# Antibody side chains against a ParE-like toxin

The most distinctive residue of this site was a glutamate set just ahead of a run of helical lysines, an acidic spot on a strongly basic stretch. It belonged to the target, a type II bacterial toxin-antitoxin system ParE-like toxin domain-containing protein, and the binder was an antibody Fv. All structures and binding outcomes here came from predictions of the interface, with no experiment behind them.

Target sequence: MKIYQSSLFEKKVKKMTKAEKEALDREVKNIAENPNIGEEKKGDLKGVFVHKFKLKTNLYLLAYRRADKDLELVMIGSHENYYRDLKSYLKSK

Starting Fv: VH: QVQLVQSGAEVKKPGSSVKVSCKASGYSFNYYSISWVRQAPGQGLEYLGIILIFLDLKNYNEKFKGRVTITADKSTSTAYMELSSLRSEDTAVYYCARHPTAEDEDFGAMAVWGQGTMVTVSS VL: DVVMTQSPLSLPVTLGQPASISCRSSQSLLDDDGDTLLYWFQQRPGQSPRRLIYEASNRDSGVPDRFSGSGSGTDFTLKISRVEAEDVGVYYCMQDLLRPRTFGQGTKLEIK

This is the structural model for those sequences.
């Protein structure tokens, strides 16, 4: 099995701490062992799986796709980072 | 104190392969990314690819697709770049460069560079 | 690929005078987080590249304050307020927004 990453995934990973990267590494390995662990999305996102995991109080969303025997890591985002970004946007308005 | 030390100069014949090493010290190797850049004599810089060591993920410049292989050995804190099917135009100095992590004060790309490895391809 | 165009390619400067190097990208280098992914490197004769400026305008630690980066979108400038003999070398811009990472052609700075 080969694991690929999107440019979006690489960009998001650059901004992660060492602790976040350790958690991500464990969860990528879990997906590699069982690619059905994530919830398959429907509609416009059909074929995209989302795997959720926690690190301390933060919830992370790992989006990936399957292509035959391979995996593409599409995006990683934090529920806390989503809320923080929303607050910053609203303050700028 | 952060250092990237590369292997010595190599002279190769066309059609052969070369493997350049980049040994890291002074930091937690596994949590960083290493990229590779080359410079032909009298020319500019050209990007080859990157390895995200903690996930063992590689991305290559499509110009070199199928000829470049980037790997890392976590137990020795060493990254490698192998270029196959060598041509005379592959004669260059090859550099490794480390990208910072989020905990570093200097962000972005290619903050620390190795000393370079001269690879000469001649018949 | 994103094309990075530097000017001038050769820059002779009188010692103690200012120098200015232009870098233009074929696409905006602003990411969706508001960061501008443009970098400047210095390569002294016979040496490895050294990063001077990250994300358009941030000076690396240990880089003299006579170096400054500015610009946004597609137009960027590296300035040296007072050129010193140790500044001789080739200067490169690089973009880190889109794959593959690409460099400008380089600007060779020389003392007249």
């Amino acid at each position: 099995m080969k694991i690929y990453q999107s440019s979006l995934f690489e960009k998001k990973v650059k901004k992660m701490t060492k602790a976040e990267k350790e958690a991500l590494d464990r969860e990528v390995k879990n997906i590699a062992e069982n690619p059905n662990i994530g919830e398959e999305k429907k509609g416009d996102l059909k074929g995209v799986f989302v795997h959720k995991f926690k690190l301390k109080t933060n919830l992370y969303l790992l989006a990936y796709r399957r292509a035959d025997k391979d995996l593409e890591l599409v995006m990683i985002g934090s529920h806390e980072n989503y809320y923080r970004d929303l607050k910053s946007y609203l303050k700028s308005k | 104190q952060v250092q990237l030390v590369q292997s010595g100069a190599e002279v190769k014949k066309p059609g052969s392969s070369v493997k350049v090493s980049c040994k890291a010290s002074g930091y937690s190797f596994n949590y960083y990314s290493i990229s590779w850049v080359r410079q032909a004599p009298g020319q500019g810089l050209e990007y080859l690819g990157i390895i995200l060591i903690f996930l063992d993920l590689k991305n290559y410049n499509e110009k070199f697709k199928g000829r470049v292989t980037i790997t890392a050995d976590k137990s020795t804190s060493t990254a490698y770049m192998e270029l196959s099917s060598l041509r005379s135009e592959d004669t260059a100095v090859y550099y490794c460069a480390r990208h910072p992590t989020a905990e570093d004060e200097d962000f972005g790309a290619m903050a620390v560079w190795g000393q370079g490895t001269m690879v000469t391809v001649s018949s | 690929d994103v094309v990075m165009t530097q000017s001038p390619l050769s820059l002779p400067v009188t010692l103690g005078q200012p120098a200015s190097i232009s870098c233009r990208s074929s696409q905006s280098l602003l990411d969706d987080d508001g960061d501008t992914l443009l970098y400047w490197f210095q390569q002294r004769p016979g040496q490895s590249p050294r990063r001077l400026i990250y994300e358009a305008s941030n000076r690396d630690s240990g880089v003299p304050d006579r170096f400054s980066g500015s610009g946004s979108g597609t137009d960027f400038t590296l300035k040296i307020s007072r050129v010193e003999a140790e500044d001789v070398g080739v200067y490169y811009c690089m973009q880190d927004l889109l794959r593959p990472r690409t460099f400008g052609q380089g600007t060779k700075l020389e003392i007249k």

H: and L: mark the binder's heavy and light chains, and residues without a prefix belong to the target. Numbering runs sequentially along each chain rather than following an antibody scheme.

In the starting model, that glutamate, E10, formed salt bridges with L:R99 and L:R101, while aspartates in CDR-L1 faced K11, K12 and K15. CDR-H2 laid hydrophobic side chains against I3, F9, V13, L24 and V28, and CDR-H1 and CDR-H3 covered the region from K15 to E22. Each variant was built on the current lead and compared with it, beginning with the starting Fv.

## 1. H:L55R

With H:L55R, predicted binding went down sharply. This CDR-H2 leucine had rested against F9, D25 and V28, a largely nonpolar patch, and the arginine variant gave no reliable pose. D25 might look like an inviting partner for arginine, but the cost of pushing a long, charged side chain against F9 and V28 probably outweighed any attraction. The swap was dropped.

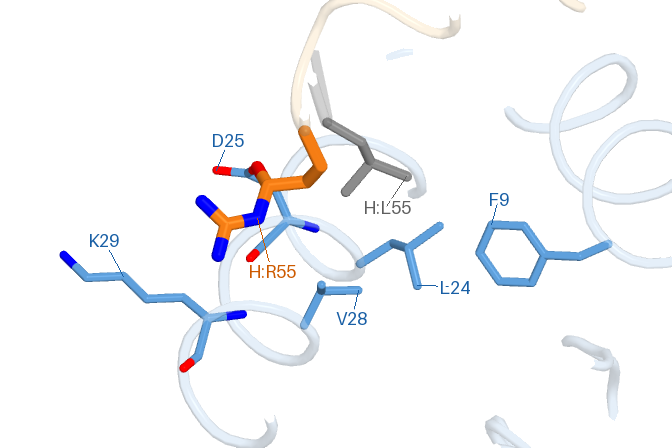
H:L55R, with the old side chain in gray, the new one in orange, and target residues F9, L24, D25, V28 and K29 in blue. Each close-up shows one of several predicted models, with close polar atoms joined by dashes; the description keeps to bonds found in a majority of the models.

## 2. H:Y31R

H:Y31R was predicted to be strongly unfavorable for binding. The CDR-H1 tyrosine had lain against K18 and E22, with a hydrogen bond to E22 and another from its backbone to K21. The variant could not be placed on the target with confidence. A plausible reading is that repulsion from K18 and K21 overwhelmed whatever E22 offered an arginine, and the tyrosine stayed.

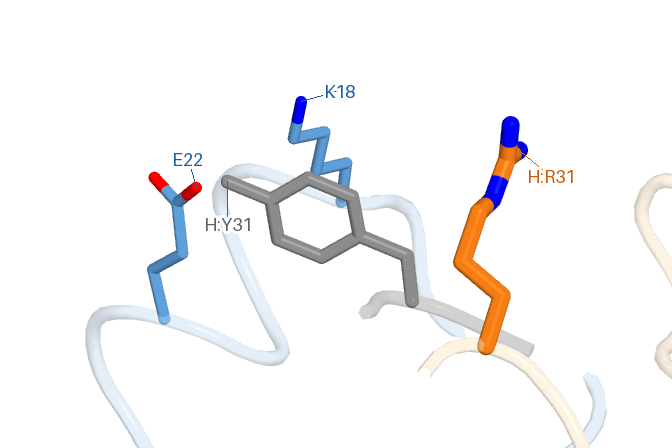
H:Y31R beside target residues K18 and E22.

## 3. L:D33P

The computed effect of L:D33P was unfavorable for binding. From CDR-L1, the aspartate had formed salt bridges with K11, K12 and K15, and no trustworthy pose emerged once it was replaced. Proline removes the charge and also restricts the backbone, so lost attraction, a distorted loop or both could have been responsible. The starting Fv remained the current lead.

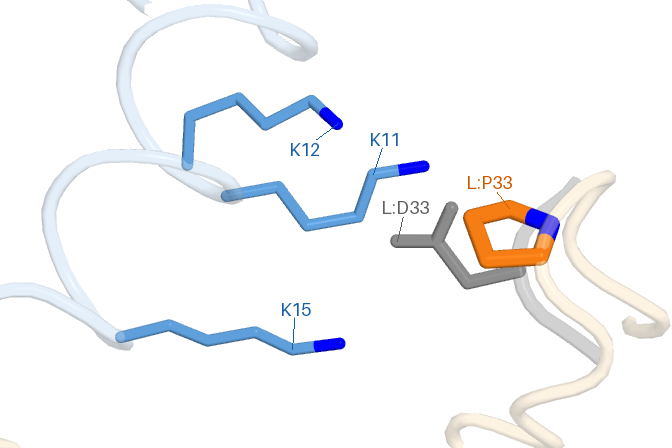
L:D33P with target lysines K11, K12 and K15.

## 4. H:L55H

After H:L55H, affinity for the target was expected to stay about where it was. Where leucine had touched F9, D25 and V28, histidine sat against K21, L24 and D25 and hydrogen-bonded to the K21 backbone. Nearby, H:F54 traded V13 for E22 and D25, and H:L57 picked up F9.

Histidine is shorter than arginine and mostly uncharged, which may be why the loop could rearrange around it. With no net gain, the swap was not kept.

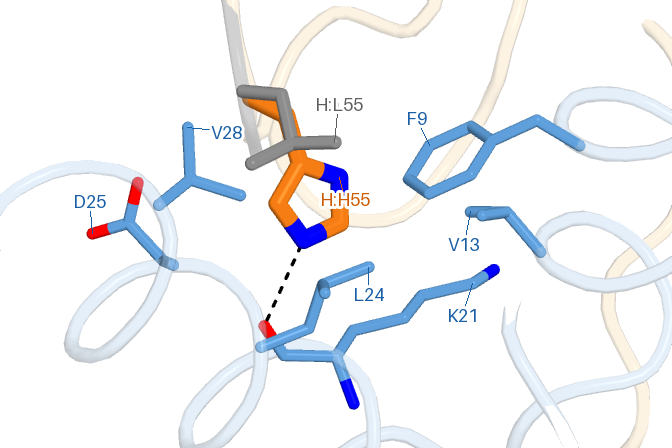
H:L55H among target residues F9, V13, K21, L24, D25 and V28.

## 5. H:K58L

Modelled binding went up with H:K58L. The CDR-H2 lysine had made no consistent contact with the target. Leucine packed against Y4, and its backbone hydrogen-bonded to the backbones of I3 and Q5, much as neighboring strands pair in a sheet. Elsewhere, H:L57 gained F9 and L73, H:F54 exchanged V13 for E22, H:Y31 lost its packing against E22, and H:L55 lost F9.

Lysine has the same backbone groups, so the side chain presumably acted indirectly. A nonpolar partner for Y4, or less positive charge near a basic target, may have let the backbones come together. This variant became the current lead.

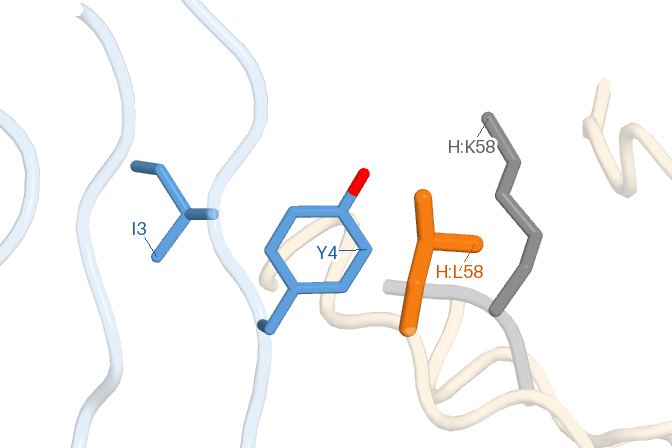
H:K58L next to target residues I3 and Y4.

## 6. L:D33P on the H:K58L background

Made on the new lead, L:D33P was modelled as highly unfavorable for binding. Here the aspartate had bridged to K11 and K15, and the proline variant again lacked a dependable pose. The added backbone pairing in the heavy chain apparently could not make up for disrupting this part of CDR-L1. The aspartate was retained.

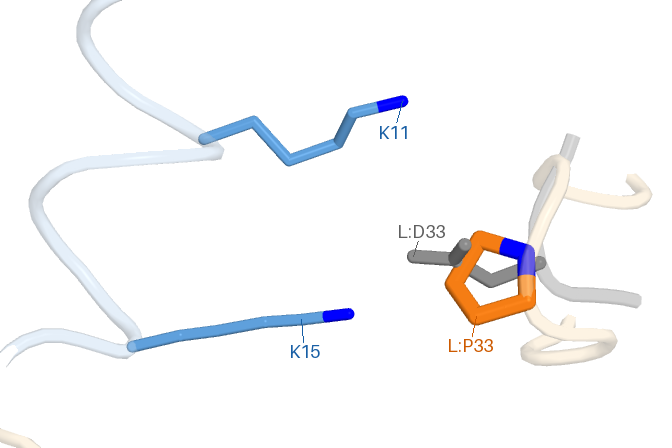
L:D33P with target residues K11 and K15.

## 7. H:A102Y

For H:A102Y, the predicted effect was a large loss of binding. This CDR-H3 alanine had nestled against K15 and shared a backbone-to-backbone hydrogen bond with K14. No convincing complex was obtained with tyrosine. Main chains that approach so closely leave little space, so the ring probably crowded the end of the target helix. The swap was discarded.

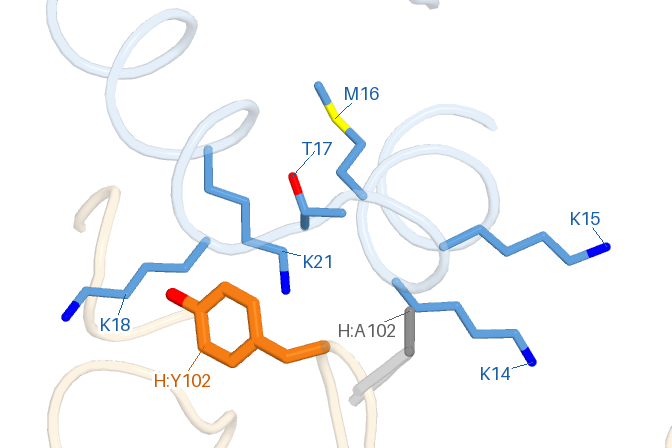
H:A102Y with target residues K14, K15, M16, T17, K18 and K21.

## 8. H:F54I

With H:F54I, affinity was predicted to increase substantially. The CDR-H2 phenylalanine had leaned on K21 and E22, and isoleucine touched the same residues. The only other change was that H:Y31 recovered its packing against E22.

Those contacts did not explain so large a gain. A compact, branched side chain may simply have fitted the helix surface better than a broad ring. The variant became the current lead, now carrying H:F54I/K58L.

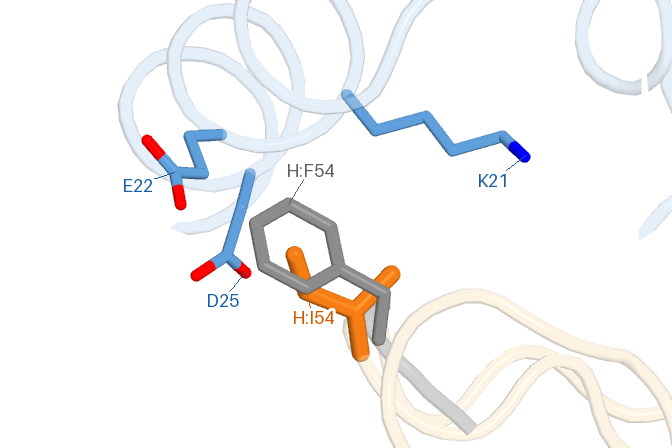
H:F54I against target residues K21, E22 and D25.

## 9. H:A109W

Computed binding went down with H:A109W. The alanine, in CDR-H3, had only grazed K14, and tryptophan found no lasting contact of its own. H:A102 and H:G108 both lost their backbone hydrogen bonds to K14, which suggests that the bulky ring displaced the loop.

H:I50 gained contact with E10, H:L55 reached V28, and L:R101 no longer sat near the like charge of K14. These changes did not compensate, and alanine stayed.

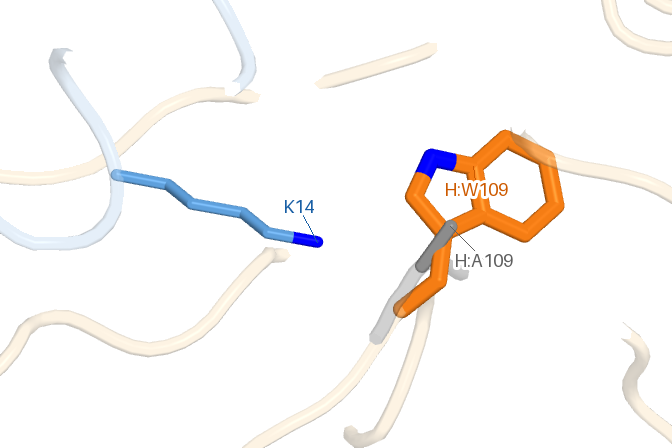
H:A109W near target residue K14.

## 10. H:L57A

H:L57A was predicted to be favorable for binding. The CDR-H2 leucine had touched I3, Q5, F9 and L73. Alanine kept only Q5, but added a hydrogen bond to it through its own backbone. Meanwhile H:L55 regained F9, H:Y31 packed against K21, and L:D96 came near the like charge of E10.

Trimming the side chain may have let the loop settle more comfortably against the target strand, since a residue can touch many neighbors and still be too big for its place. The current lead became H:F54I/L57A/K58L.

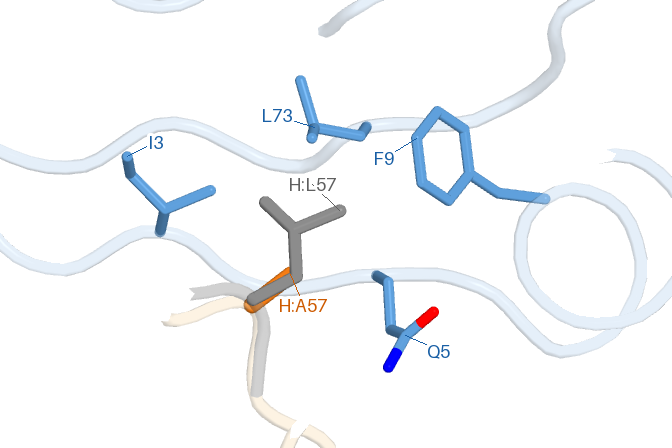
H:L57A with target residues I3, Q5, F9 and L73.

## 11. H:A57Q

The modelled effect of H:A57Q was severely unfavorable for binding. Alanine had sat against Q5 and hydrogen-bonded to it through the backbone, whereas glutamine yielded no credible pose. Taken with the leucine result, this pointed to a tight space. Glutamine would bring back the bulk and also put a polar amide near I3, F9 and L73. Alanine was kept.

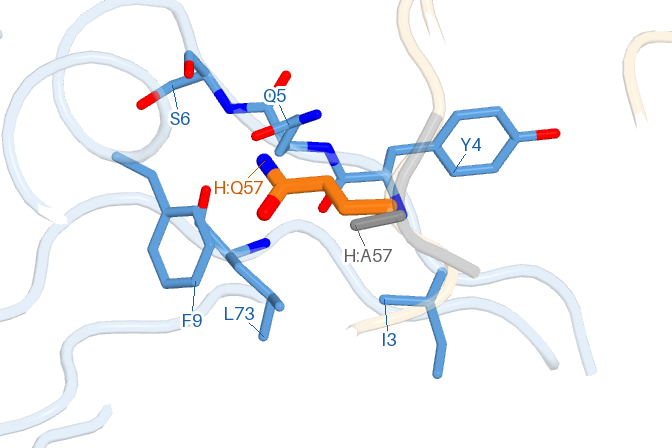
H:A57Q laid onto the earlier design's pose, with target residues I3, Y4, Q5, S6, F9 and L73.

## 12. H:D56L

Following H:D56L, expected affinity stayed essentially unchanged. Aspartate and leucine each only brushed I3, although the neighboring H:L55 gained V28. Despite lying between sensitive CDR-H2 positions, this side chain seemed too far from the target for its charge or hydrophobicity to matter much. The current lead stood.

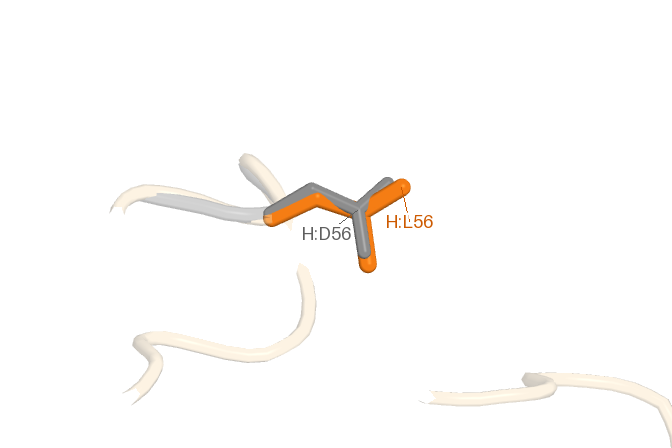
H:D56L, with no target residue close enough to be drawn.

## 13. H:G108S

Predicted binding stayed put with H:G108S. The CDR-H3 glycine had made a backbone hydrogen bond to K14, while serine held no regular contact with the target. That bond therefore looked dispensable by itself, and its loss was probably not the whole reason for the drop with H:A109W. The swap was not carried forward.

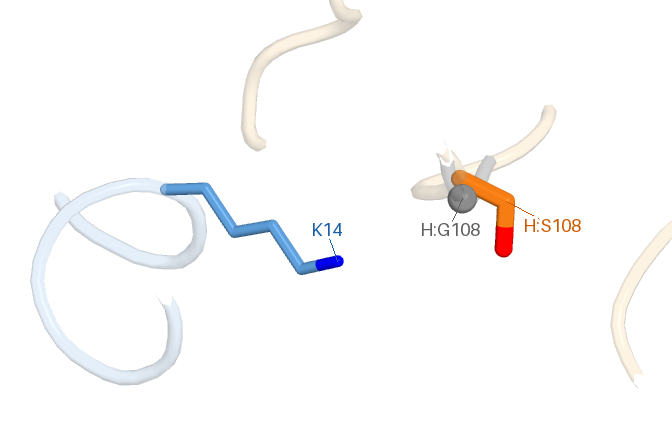
H:G108S beside target residue K14.

## 14. H:Y31M

H:Y31M was computed to be neutral for binding. Methionine preserved the tyrosine's packing against K18, K21 and E22 and the backbone hydrogen bond to K21, giving up only the hydrogen bond to E22.

Lysine and glutamate have nonpolar stems beneath their charged tips. Set beside the arginine result, this suggested that covering those stems without adding positive charge mattered more than the tyrosine hydroxyl. The current lead kept its tyrosine.

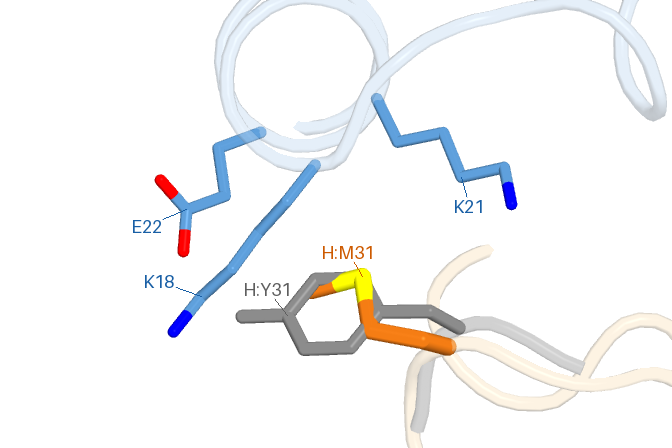
H:Y31M with target residues K18, K21 and E22.

## 15. L:D31H

For L:D31H, the predicted effect on binding was neutral. The aspartate's salt bridge with K11 gave way to histidine packing against the same lysine. L:D35 then formed its own salt bridge with K11, and L:L37 also made contact with it. The acid-rich CDR-L1 seemed able to supply a substitute partner, but there was no gain and the swap was left out.

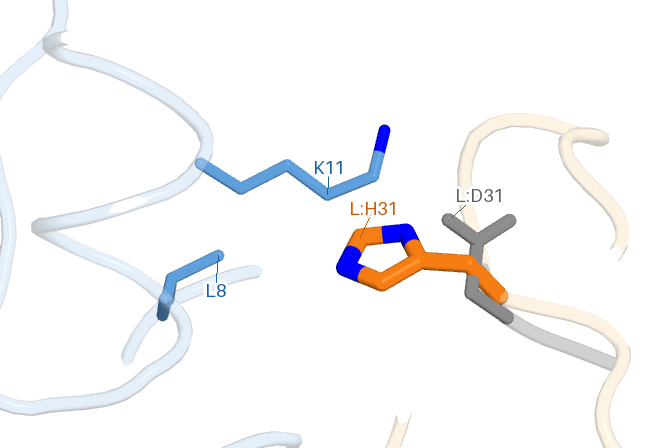
L:D31H near target residues L8 and K11.

## 16. L:D32I

With L:D32I, affinity was expected to hold roughly steady. This CDR-L1 aspartate had made only glancing contact with K11 and S88, and isoleucine rested against D85 instead. L:D31 gained packing against K11, while L:D33 gained a salt bridge with K12 but also approached the like-charged D85. These changes at the rim may have offset one another, and the current lead was unchanged.

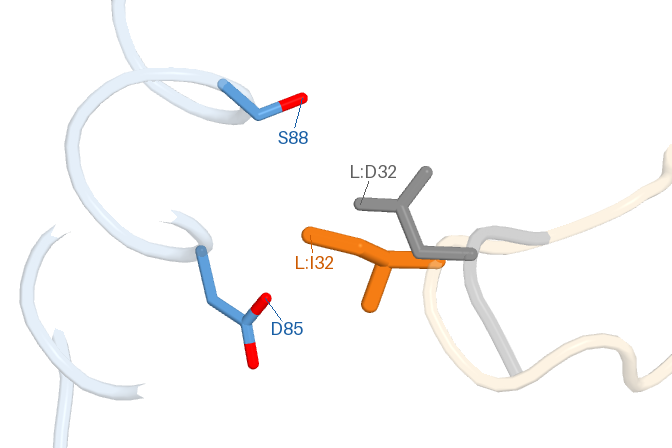
L:D32I with target residues D85 and S88.

## 17. H:T101S

Modelled binding hardly moved with H:T101S. The CDR-H3 threonine had skimmed K14 and K21, and serine formed a hydrogen bond to K21. A bond to a flexible surface lysine competes with water, which could explain why it brought no clear benefit. Threonine was retained.

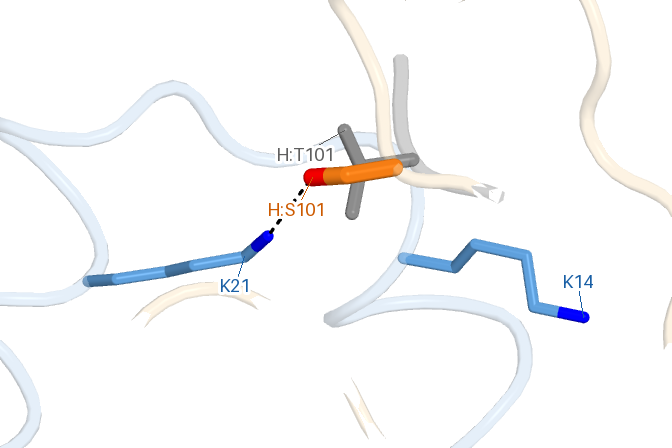
H:T101S with target residues K14 and K21.

## The best design

The best design overall carried H:F54I/L57A/K58L. It was predicted to bind far better than the starting Fv, and its interface was modelled with confidence.

Final Fv: VH: QVQLVQSGAEVKKPGSSVKVSCKASGYSFNYYSISWVRQAPGQGLEYLGIILIILDALNYNEKFKGRVTITADKSTSTAYMELSSLRSEDTAVYYCARHPTAEDEDFGAMAVWGQGTMVTVSS VL: DVVMTQSPLSLPVTLGQPASISCRSSQSLLDDDGDTLLYWFQQRPGQSPRRLIYEASNRDSGVPDRFSGSGSGTDFTLKISRVEAEDVGVYYCMQDLLRPRTFGQGTKLEIK

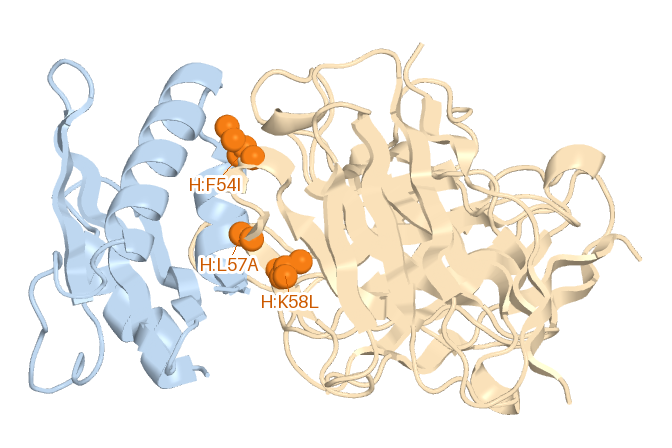
The whole final complex, with the target in pale blue, the binder in pale orange, and the side chains that differ from the start as orange spheres.

## What this target wants from a binder

The predictions favored a close-fitting CDR-H2, where all the gains arose. That meant isoleucine over phenylalanine at H:54 against K21, E22 and D25, a small alanine at H:57 beside Q5, and leucine over lysine at H:58, touching Y4 while its backbone paired with I3 and Q5. At H:55, leucine covered F9, L24 and D25, and histidine had been tolerated there in the starting Fv.

Around the lysine-rich helix, the models favored complementary charges and a close backbone approach. L:D33 paired with K11 and K15, while the aspartates at L:31 and L:32 could each be replaced. L:R99 and L:R101 held E10 in both the starting and final models, though neither was varied. CDR-H3 did better with alanine than with a large aromatic at H:102 and H:109, and H:31 accepted either tyrosine or methionine as an uncharged cover for K18, K21 and E22.

The predictions argued against arginine at H:31 or H:55, glutamine at H:57, bulky rings in CDR-H3 near K14, and proline at L:33. Swaps at the lightly engaged H:56, H:101 and H:108 made little difference. Overall, the computed rankings favored side chains that fitted their space, even when larger ones touched more of the target.